The target was the DUF6894 domain-containing protein from Phyllobacterium sp. 628.

Target sequence: MPKFRFVFHEETEREEVTDIELRDHEEALAEARRAALETIIDEVLEGNDPTRWVVRVYNDTEQLIGTIFFVDLLSSAPNPPGL

Starting minibinder: NENEETKELVKEDVAERRNKRFERLKKFLASLSKSEIVDRFYDFRDFIERFFKDGESATEIINEIIDNFENGEITIEEVVEEFKDVMRDALENQ

In silico complex, binder last:
Amino acid sequence: MPKFRFVFHEETEREEVTDIELRDHEEALAEARRAALETIIDEVLEGNDPTRWVVRVYNDTEQLIGTIFFVDLLSSAPNPPGL
Amino acid sequence: NENEETKELVKEDVAERRNKRFERLKKFLASLSKSEIVDRFYDFRDFIERFFKDGESATEIINEIIDNFENGEITIEEVVEEFKDVMRDALENQ
């Protein structure tokens, strides 16, 4: 049963979610995307701009599986000027 | 942060992180008047409209959710849940 670790990189802080049991790395990346999306919503409602944040996903041997850039979750929409 | 040891990595599971963040959000919104809460919801709508390719469709749904909140039909918790559903759907409607 594979375990994963999400590391949220927020401007000045880091937050880890550990011992996440998921079927495989594809499910881990999907879960990380969902967590990032929910984080965007929470932060925007609080008046913050988390678009520069990322979450990195590691497996149980500390190998980087992938990085979810919060801005890329929004990249399917036309960007306003200045991005 | 002043203290590296108090900056220890926070070890949480996904549910704990989600709950902690939701309680913080709920506390923040509860500190506002109803009209100010609605303003935060409109700010979220404006953010989505600015950054999502299908933002116009999402905006219409978000407006309905905000109206339901103003009418007393749904709670803050329900608004946040529905916003998350709208965002997931908008992402999948590529």

All structures and changes in binding were computed, and none was checked by measurement.

## Variant 1

The starting binder, the first template, received F to K at position 28 and F to M at position 52. These rings had rested on target E46 and L74, respectively. Computed binding held about level. K28 only grazed E46, while M52 kept the L74 contact, suggesting that another nonpolar side chain could serve there.

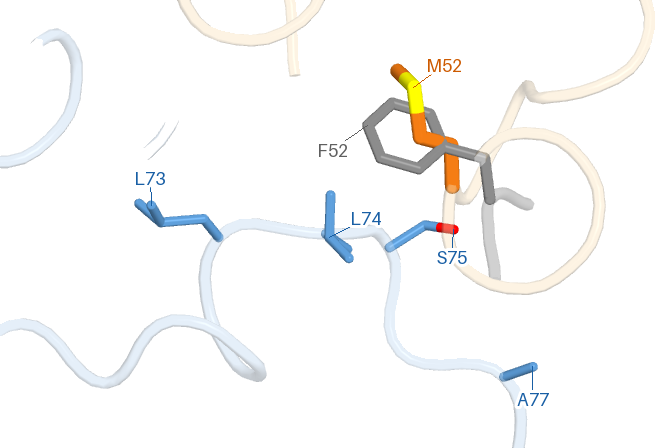
F to M at position 52 near target L74, with the old side chain gray, the new orange and the target blue. Here and below, any dashes link polar atoms that lie close in one sampled model; the text counts only contacts that most of the models share.

## Variant 2

R to I at position 21 replaced an arginine that formed salt bridges with target E10, D42 and E43. Computed binding went down. I21 merely lay against D42, so the likely cost was the lost charge pairing.

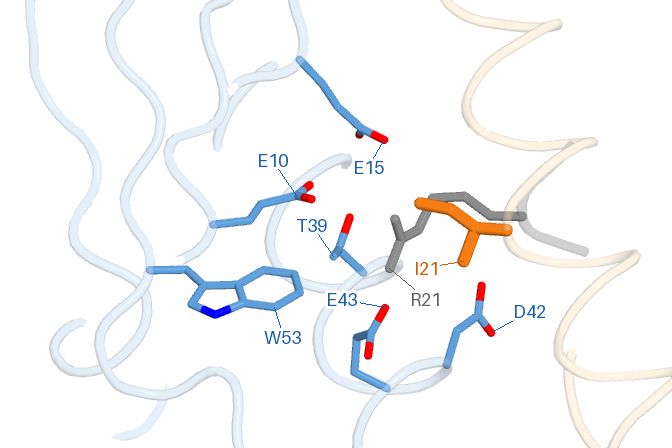
R to I at position 21, with target E10, D42 and E43.

## Variant 3

R to H at position 21 altered the same bridging residue, and M to H at position 87 replaced a contact with target L37 and I41. The result was a predicted loss. H87 kept both neighbors and added I40, while H21 only hydrogen-bonded to target E15. Short, mostly neutral histidine probably substituted poorly for arginine, though the swaps were not separated.

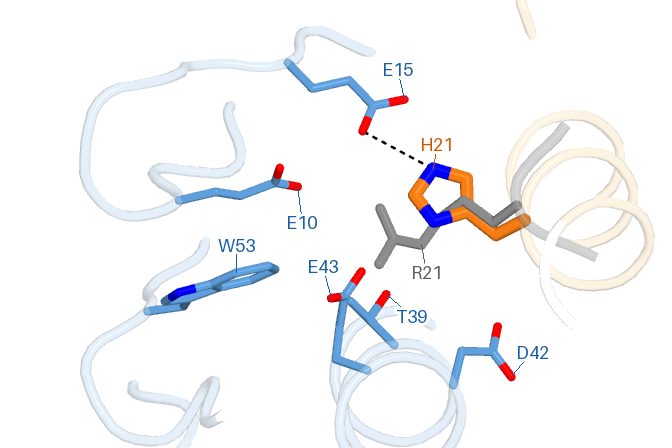
R to H at position 21, with target E15, D42 and E43.

## Variant 4

F to L at position 47 shrank a side chain touching target I40, V44, T51 and L74. The prediction hardly moved, and the template stayed. L47 still reached I40 and L74, which apparently sufficed.

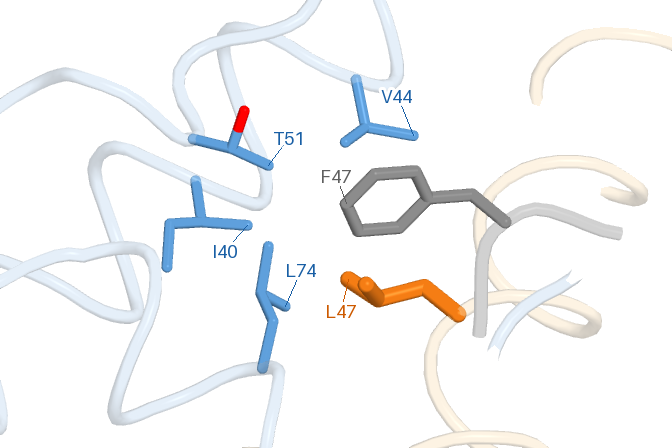
F to L at position 47, with target I40, V44, T51 and L74.

## Variant 5

R to K at position 17 accompanied R to P at position 21. Binder R17 had touched target F8 and V17, paired with E15 and hydrogen-bonded to T39, while R21 bridged its three acids. The variant was predicted to bind more weakly. In a shifted pose, K17 met only target V17 and I20, and P21 had no lasting contact. Lost salt bridges and proline's disruption of helices were plausible causes.

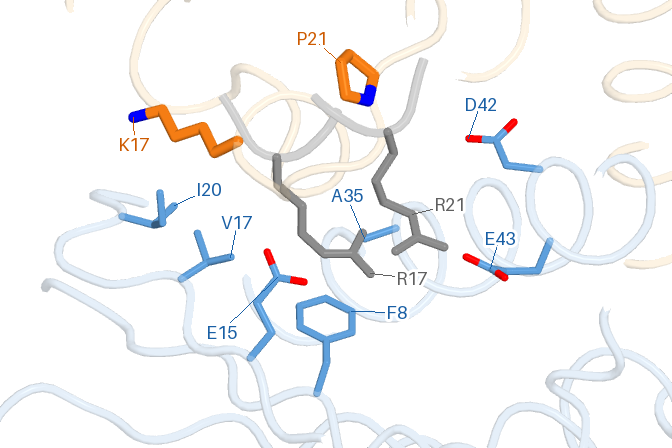
R to K at position 17 and R to P at position 21, with target E15, V17 and D42.

## Variant 6

K to S at position 11 came with V to I at position 79. Binder K11 had brushed target E16 and T18, and V79 had no regular partner. Computed binding went up, and this became the template. Neither new residue held a target contact, and the binder's N-terminal loop lost backbone hydrogen bonds to target E16, so the contacts left the gain unexplained.

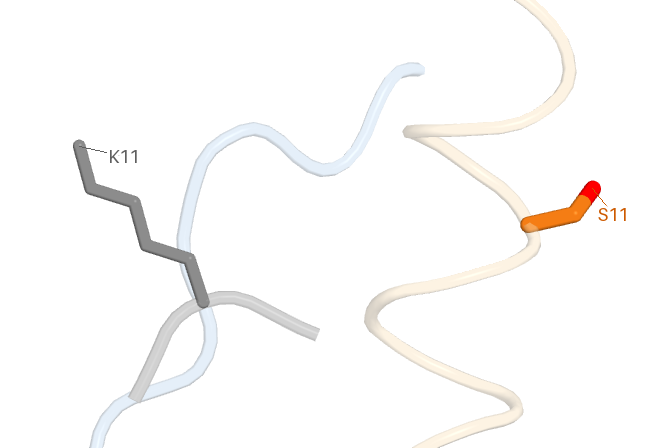
K to S at position 11, with the old binder overlaid on the new pose.

## Variant 7

F to K at position 28 was paired with K to R at position 84. Binder F28 had touched target E46, while K84 lay against E38 and I41 and bridged to D42. The pair came out behind in the prediction. K28 still met E46, but R84 kept only the salt bridge. Reduced packing from either swap may have contributed.

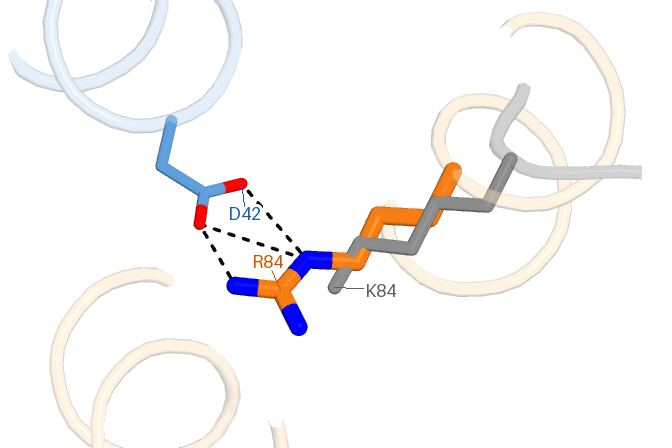
K to R at position 84 near target D42, with the old binder overlaid.

## Variant 8

R to L at position 17 and R to E at position 24 changed the first helix. Binder R17 had bonded to target E15 and T39, and R24 to E43 and E46. The predicted loss was large. L17 retained only nonpolar contacts with target F8 and V17, and E24 scarcely reached E46. Removing two positive charges and adding a negative one probably suited this acidic surface badly.

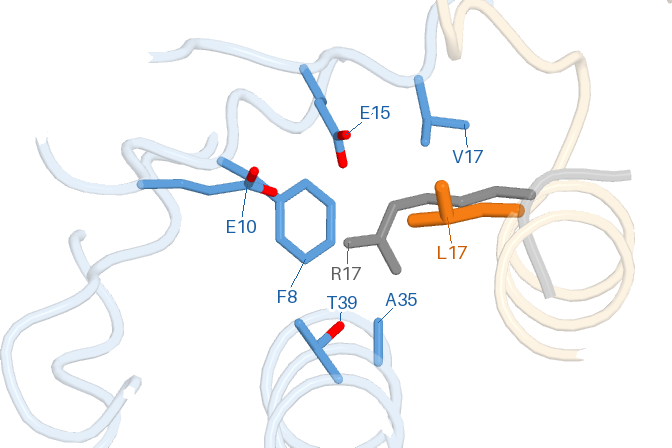
R to L at position 17, with target F8, E15, V17 and T39.

## Variant 9

V to F at position 10 enlarged a loop residue that skimmed target D19 and E21. Computed binding was essentially unchanged, so the swap was set aside. F10 settled against target E31, apparently too little contact to matter.

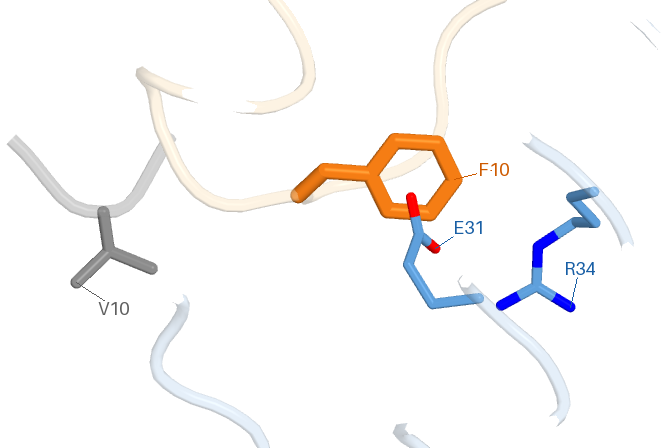
V to F at position 10 near target E31 and R34, with the old binder overlaid.

## Variant 10

R to I at position 21 was combined with F to K at position 28. Binder R21 had touched target T39 and bridged to D42 and E43, and F28 had leaned on E46. Computed binding went down sharply. I21 touched only D42, and K28 hardly met E46. The missing bridges probably mattered, as in variant 2, and losing the ring may have added to the cost.

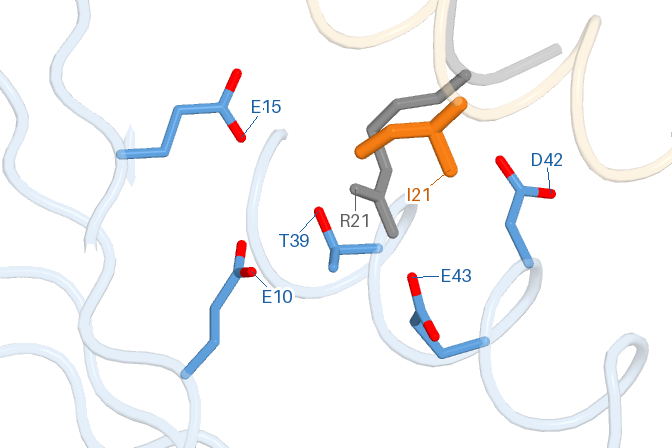
R to I at position 21, with target T39, D42 and E43.

## Variant 11

V to F at position 10 returned alongside V to M at position 14. Binder V10 had skimmed target D19 and E21, and V14 had touched I20. The variant was predicted to bind more tightly and became the template. M14 nestled among target F6, F8, V17, E31 and A35, while F10 spread across E31, R34, A35 and E38. Since F10 alone had changed little, methionine's longer reach into a largely nonpolar patch probably helped, alone or together with the ring.

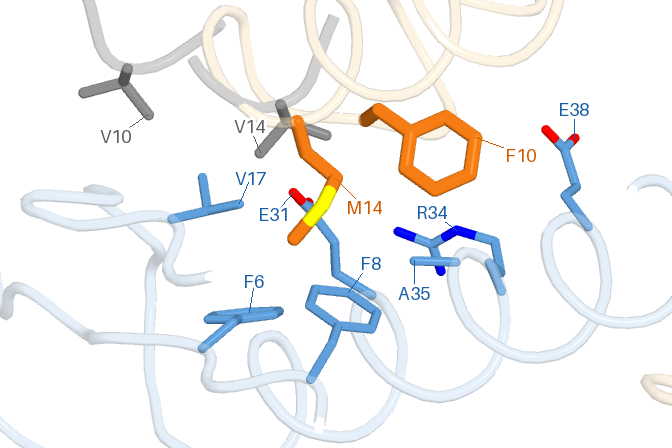
V to F at position 10 and V to M at position 14, with target F6, F8, E31 and R34.

## Variant 12

M to V at position 14 reversed the swap beside target F6 and F8, while R to D at position 17 replaced the partner of target E10, E15 and T39. This came out far behind in the prediction. V14 reached only target I20 and E31, and D17 put a negative charge beside E15. Poorer packing and repulsion probably both played a part.

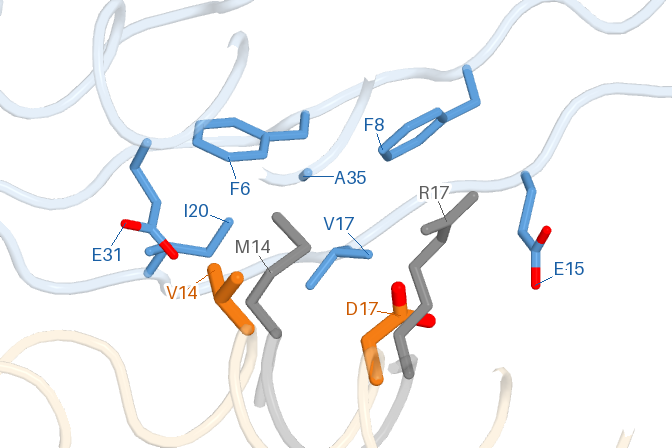
M to V at position 14 and R to D at position 17, with target F8, E15 and I20.

## Variant 13

K to E at position 53 flipped the charge of a loop residue whose backbone hydrogen-bonded to target L74. The prediction was about even. E53 only brushed target P78, suggesting that charge mattered little here.

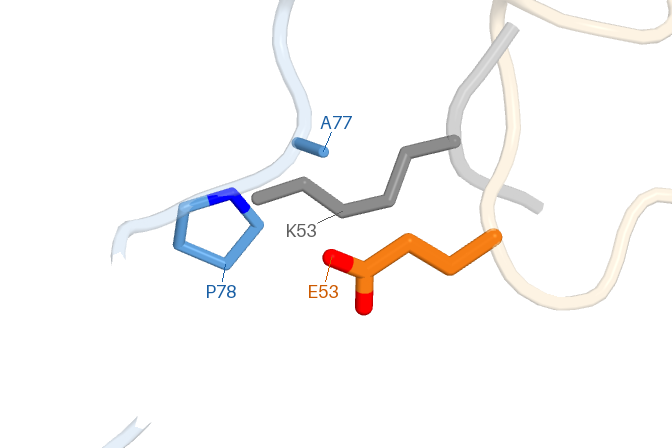
K to E at position 53 near target A77 and P78, with the old binder overlaid.

## Variant 14

R to L at position 18 and F to L at position 52 replaced a salt bridge to target E38 and a ring against L74. Computed binding stayed roughly the same, and the template was retained. L18 lay against target A35 and E38, while L52 grazed L74 and S75. New packing may have offset the losses.

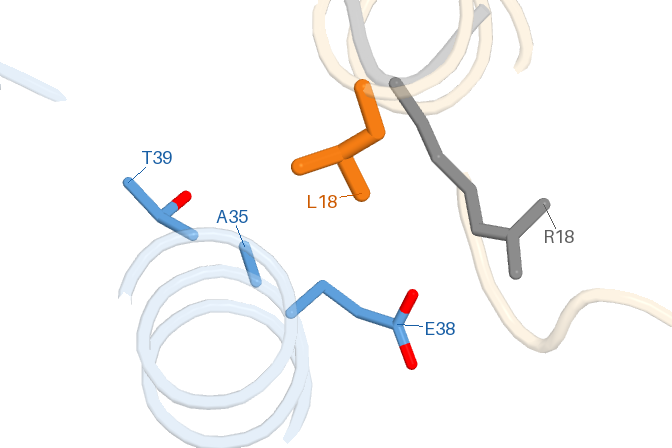
R to L at position 18, with target A35, E38 and T39.

## Variant 15

E to G at position 82 changed a fourth-helix residue with no persistent target contact. It brought a predicted gain and entered the template. G82 made no contact either, but binder F52 now reached target L37 and I41, and binder F83 reached I41. Subtle repacking or less negative charge toward an acidic target could have helped indirectly.

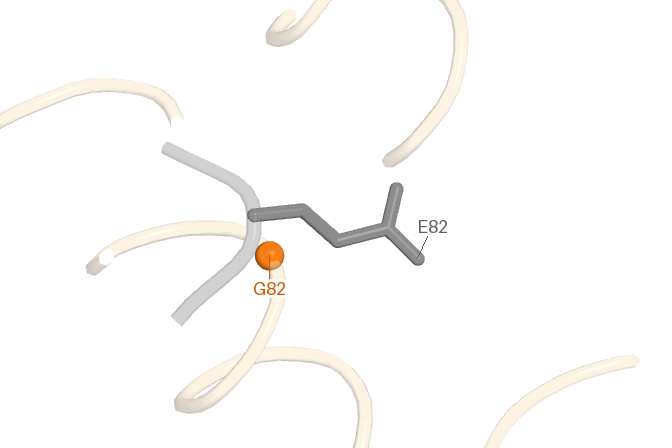
E to G at position 82, with the old binder overlaid on the new pose.

## Variant 16

R to I at position 21 was joined by F to L at position 83. Binder R21 had bridged target D42 and E43, and F83 had covered I41, D42 and L45. A large predicted loss followed. The pose moved, leaving I21 on D42 and L83 on L45 alone. Lost charge pairing was again a likely cause, perhaps compounded by the smaller side chain at 83.

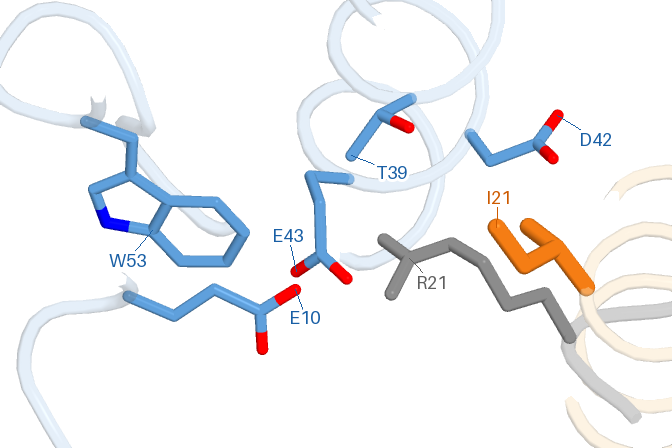
R to I at position 21, with target E10, D42 and E43.

## Variant 17

R to V at position 40 and F to I at position 44 altered the second helix. Binder R40 had hydrogen-bonded to the backbone of target E46, and F44 had sat against I41 and L45. The variant was predicted to bind much more weakly. The binder shifted, its V40 just reaching target L45 and its I44 meeting V44 and L45. These shorter, branched side chains probably could not replace the hydrogen bond and broad ring, though their shares were unresolved.

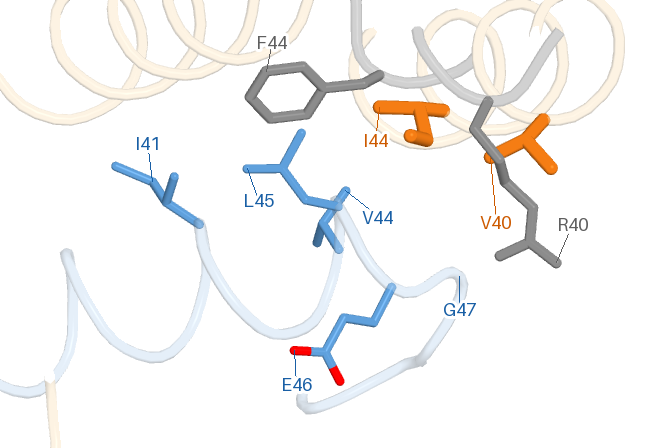
R to V at position 40 and F to I at position 44, with target I41, L45 and E46.

## Variant 18

F to K at position 28, now alone, removed the ring lying on target E46. Computed binding went down. K28 still touched E46, but the pose changed and binder M14 lost target F8 and A35. The ring may have steadied this template, although the level outcome of variant 1 suggested that its value depended on context.

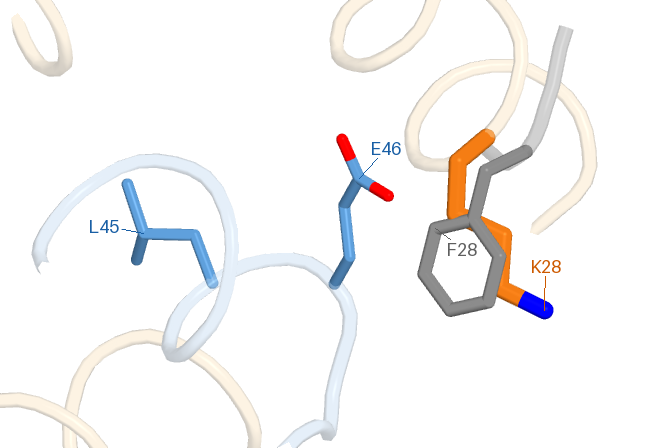
F to K at position 28, with target L45 and E46.

## Variant 19

L to K at position 25 came with K to Y at position 53. Binder L25 had touched target L45 and E46, while K53 had no stable partner. The variant came out behind in the prediction. K25 bridged to target D42 and kept L45, and Y53 met S75, but binder M14 lost F8 and A35. The new contacts apparently did not repay the packing lost elsewhere.

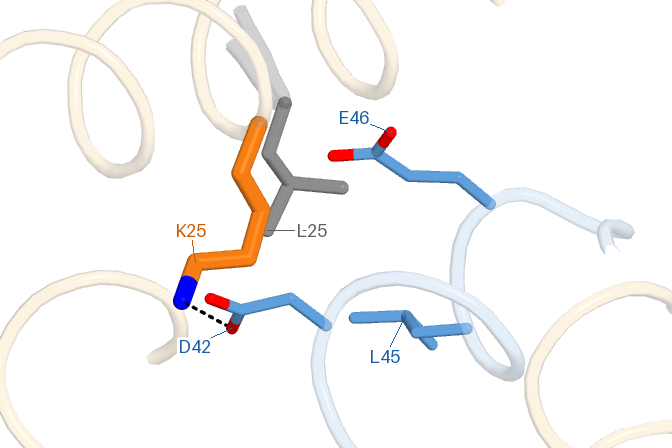
L to K at position 25, with target D42, L45 and E46.

## The final design

Variant 15 was the best overall and came out far ahead of the start in the prediction. It carried F10, S11, M14, I79 and G82.

Final sequence: NENEETKELFSEDMAERRNKRFERLKKFLASLSKSEIVDRFYDFRDFIERFFKDGESATEIINEIIDNFENGEITIEEIVEGFKDVMRDALENQ

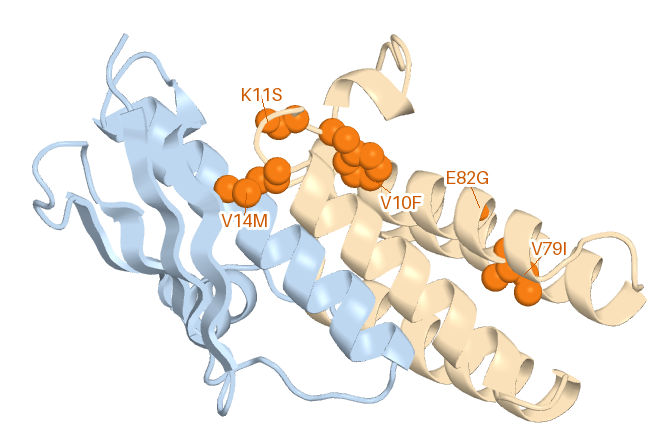
The final complex, with the target pale blue, the binder pale orange and side chains changed from the start as orange spheres.

The predictions favored arginines at binder positions 17, 21 and 24, facing the target's acidic E10, E15, D42, E43 and E46. Every variant that replaced one fell behind, although only position 21 was tested alone.

They also favored nonpolar bulk around that charged center: methionine at 14 against target F6, F8 and V17, accompanied by binder F10, and binder L25, F28, F44 and F83 along the target helix bearing I41, L45 and E46. Binder R40 added a hydrogen bond to that helix's end. Apart from F28, support for these came from paired swaps.

Binder positions 18, 47 and 52 tolerated leucine, and 53 tolerated a charge reversal, while some predicted gains arose away from direct contacts. The predictions argued against neutral or acidic replacements for the three central arginines, against shrinking the side chains at 14, 44 and 83, and against trading nonpolar packing for lysine merely because a target acid lay nearby.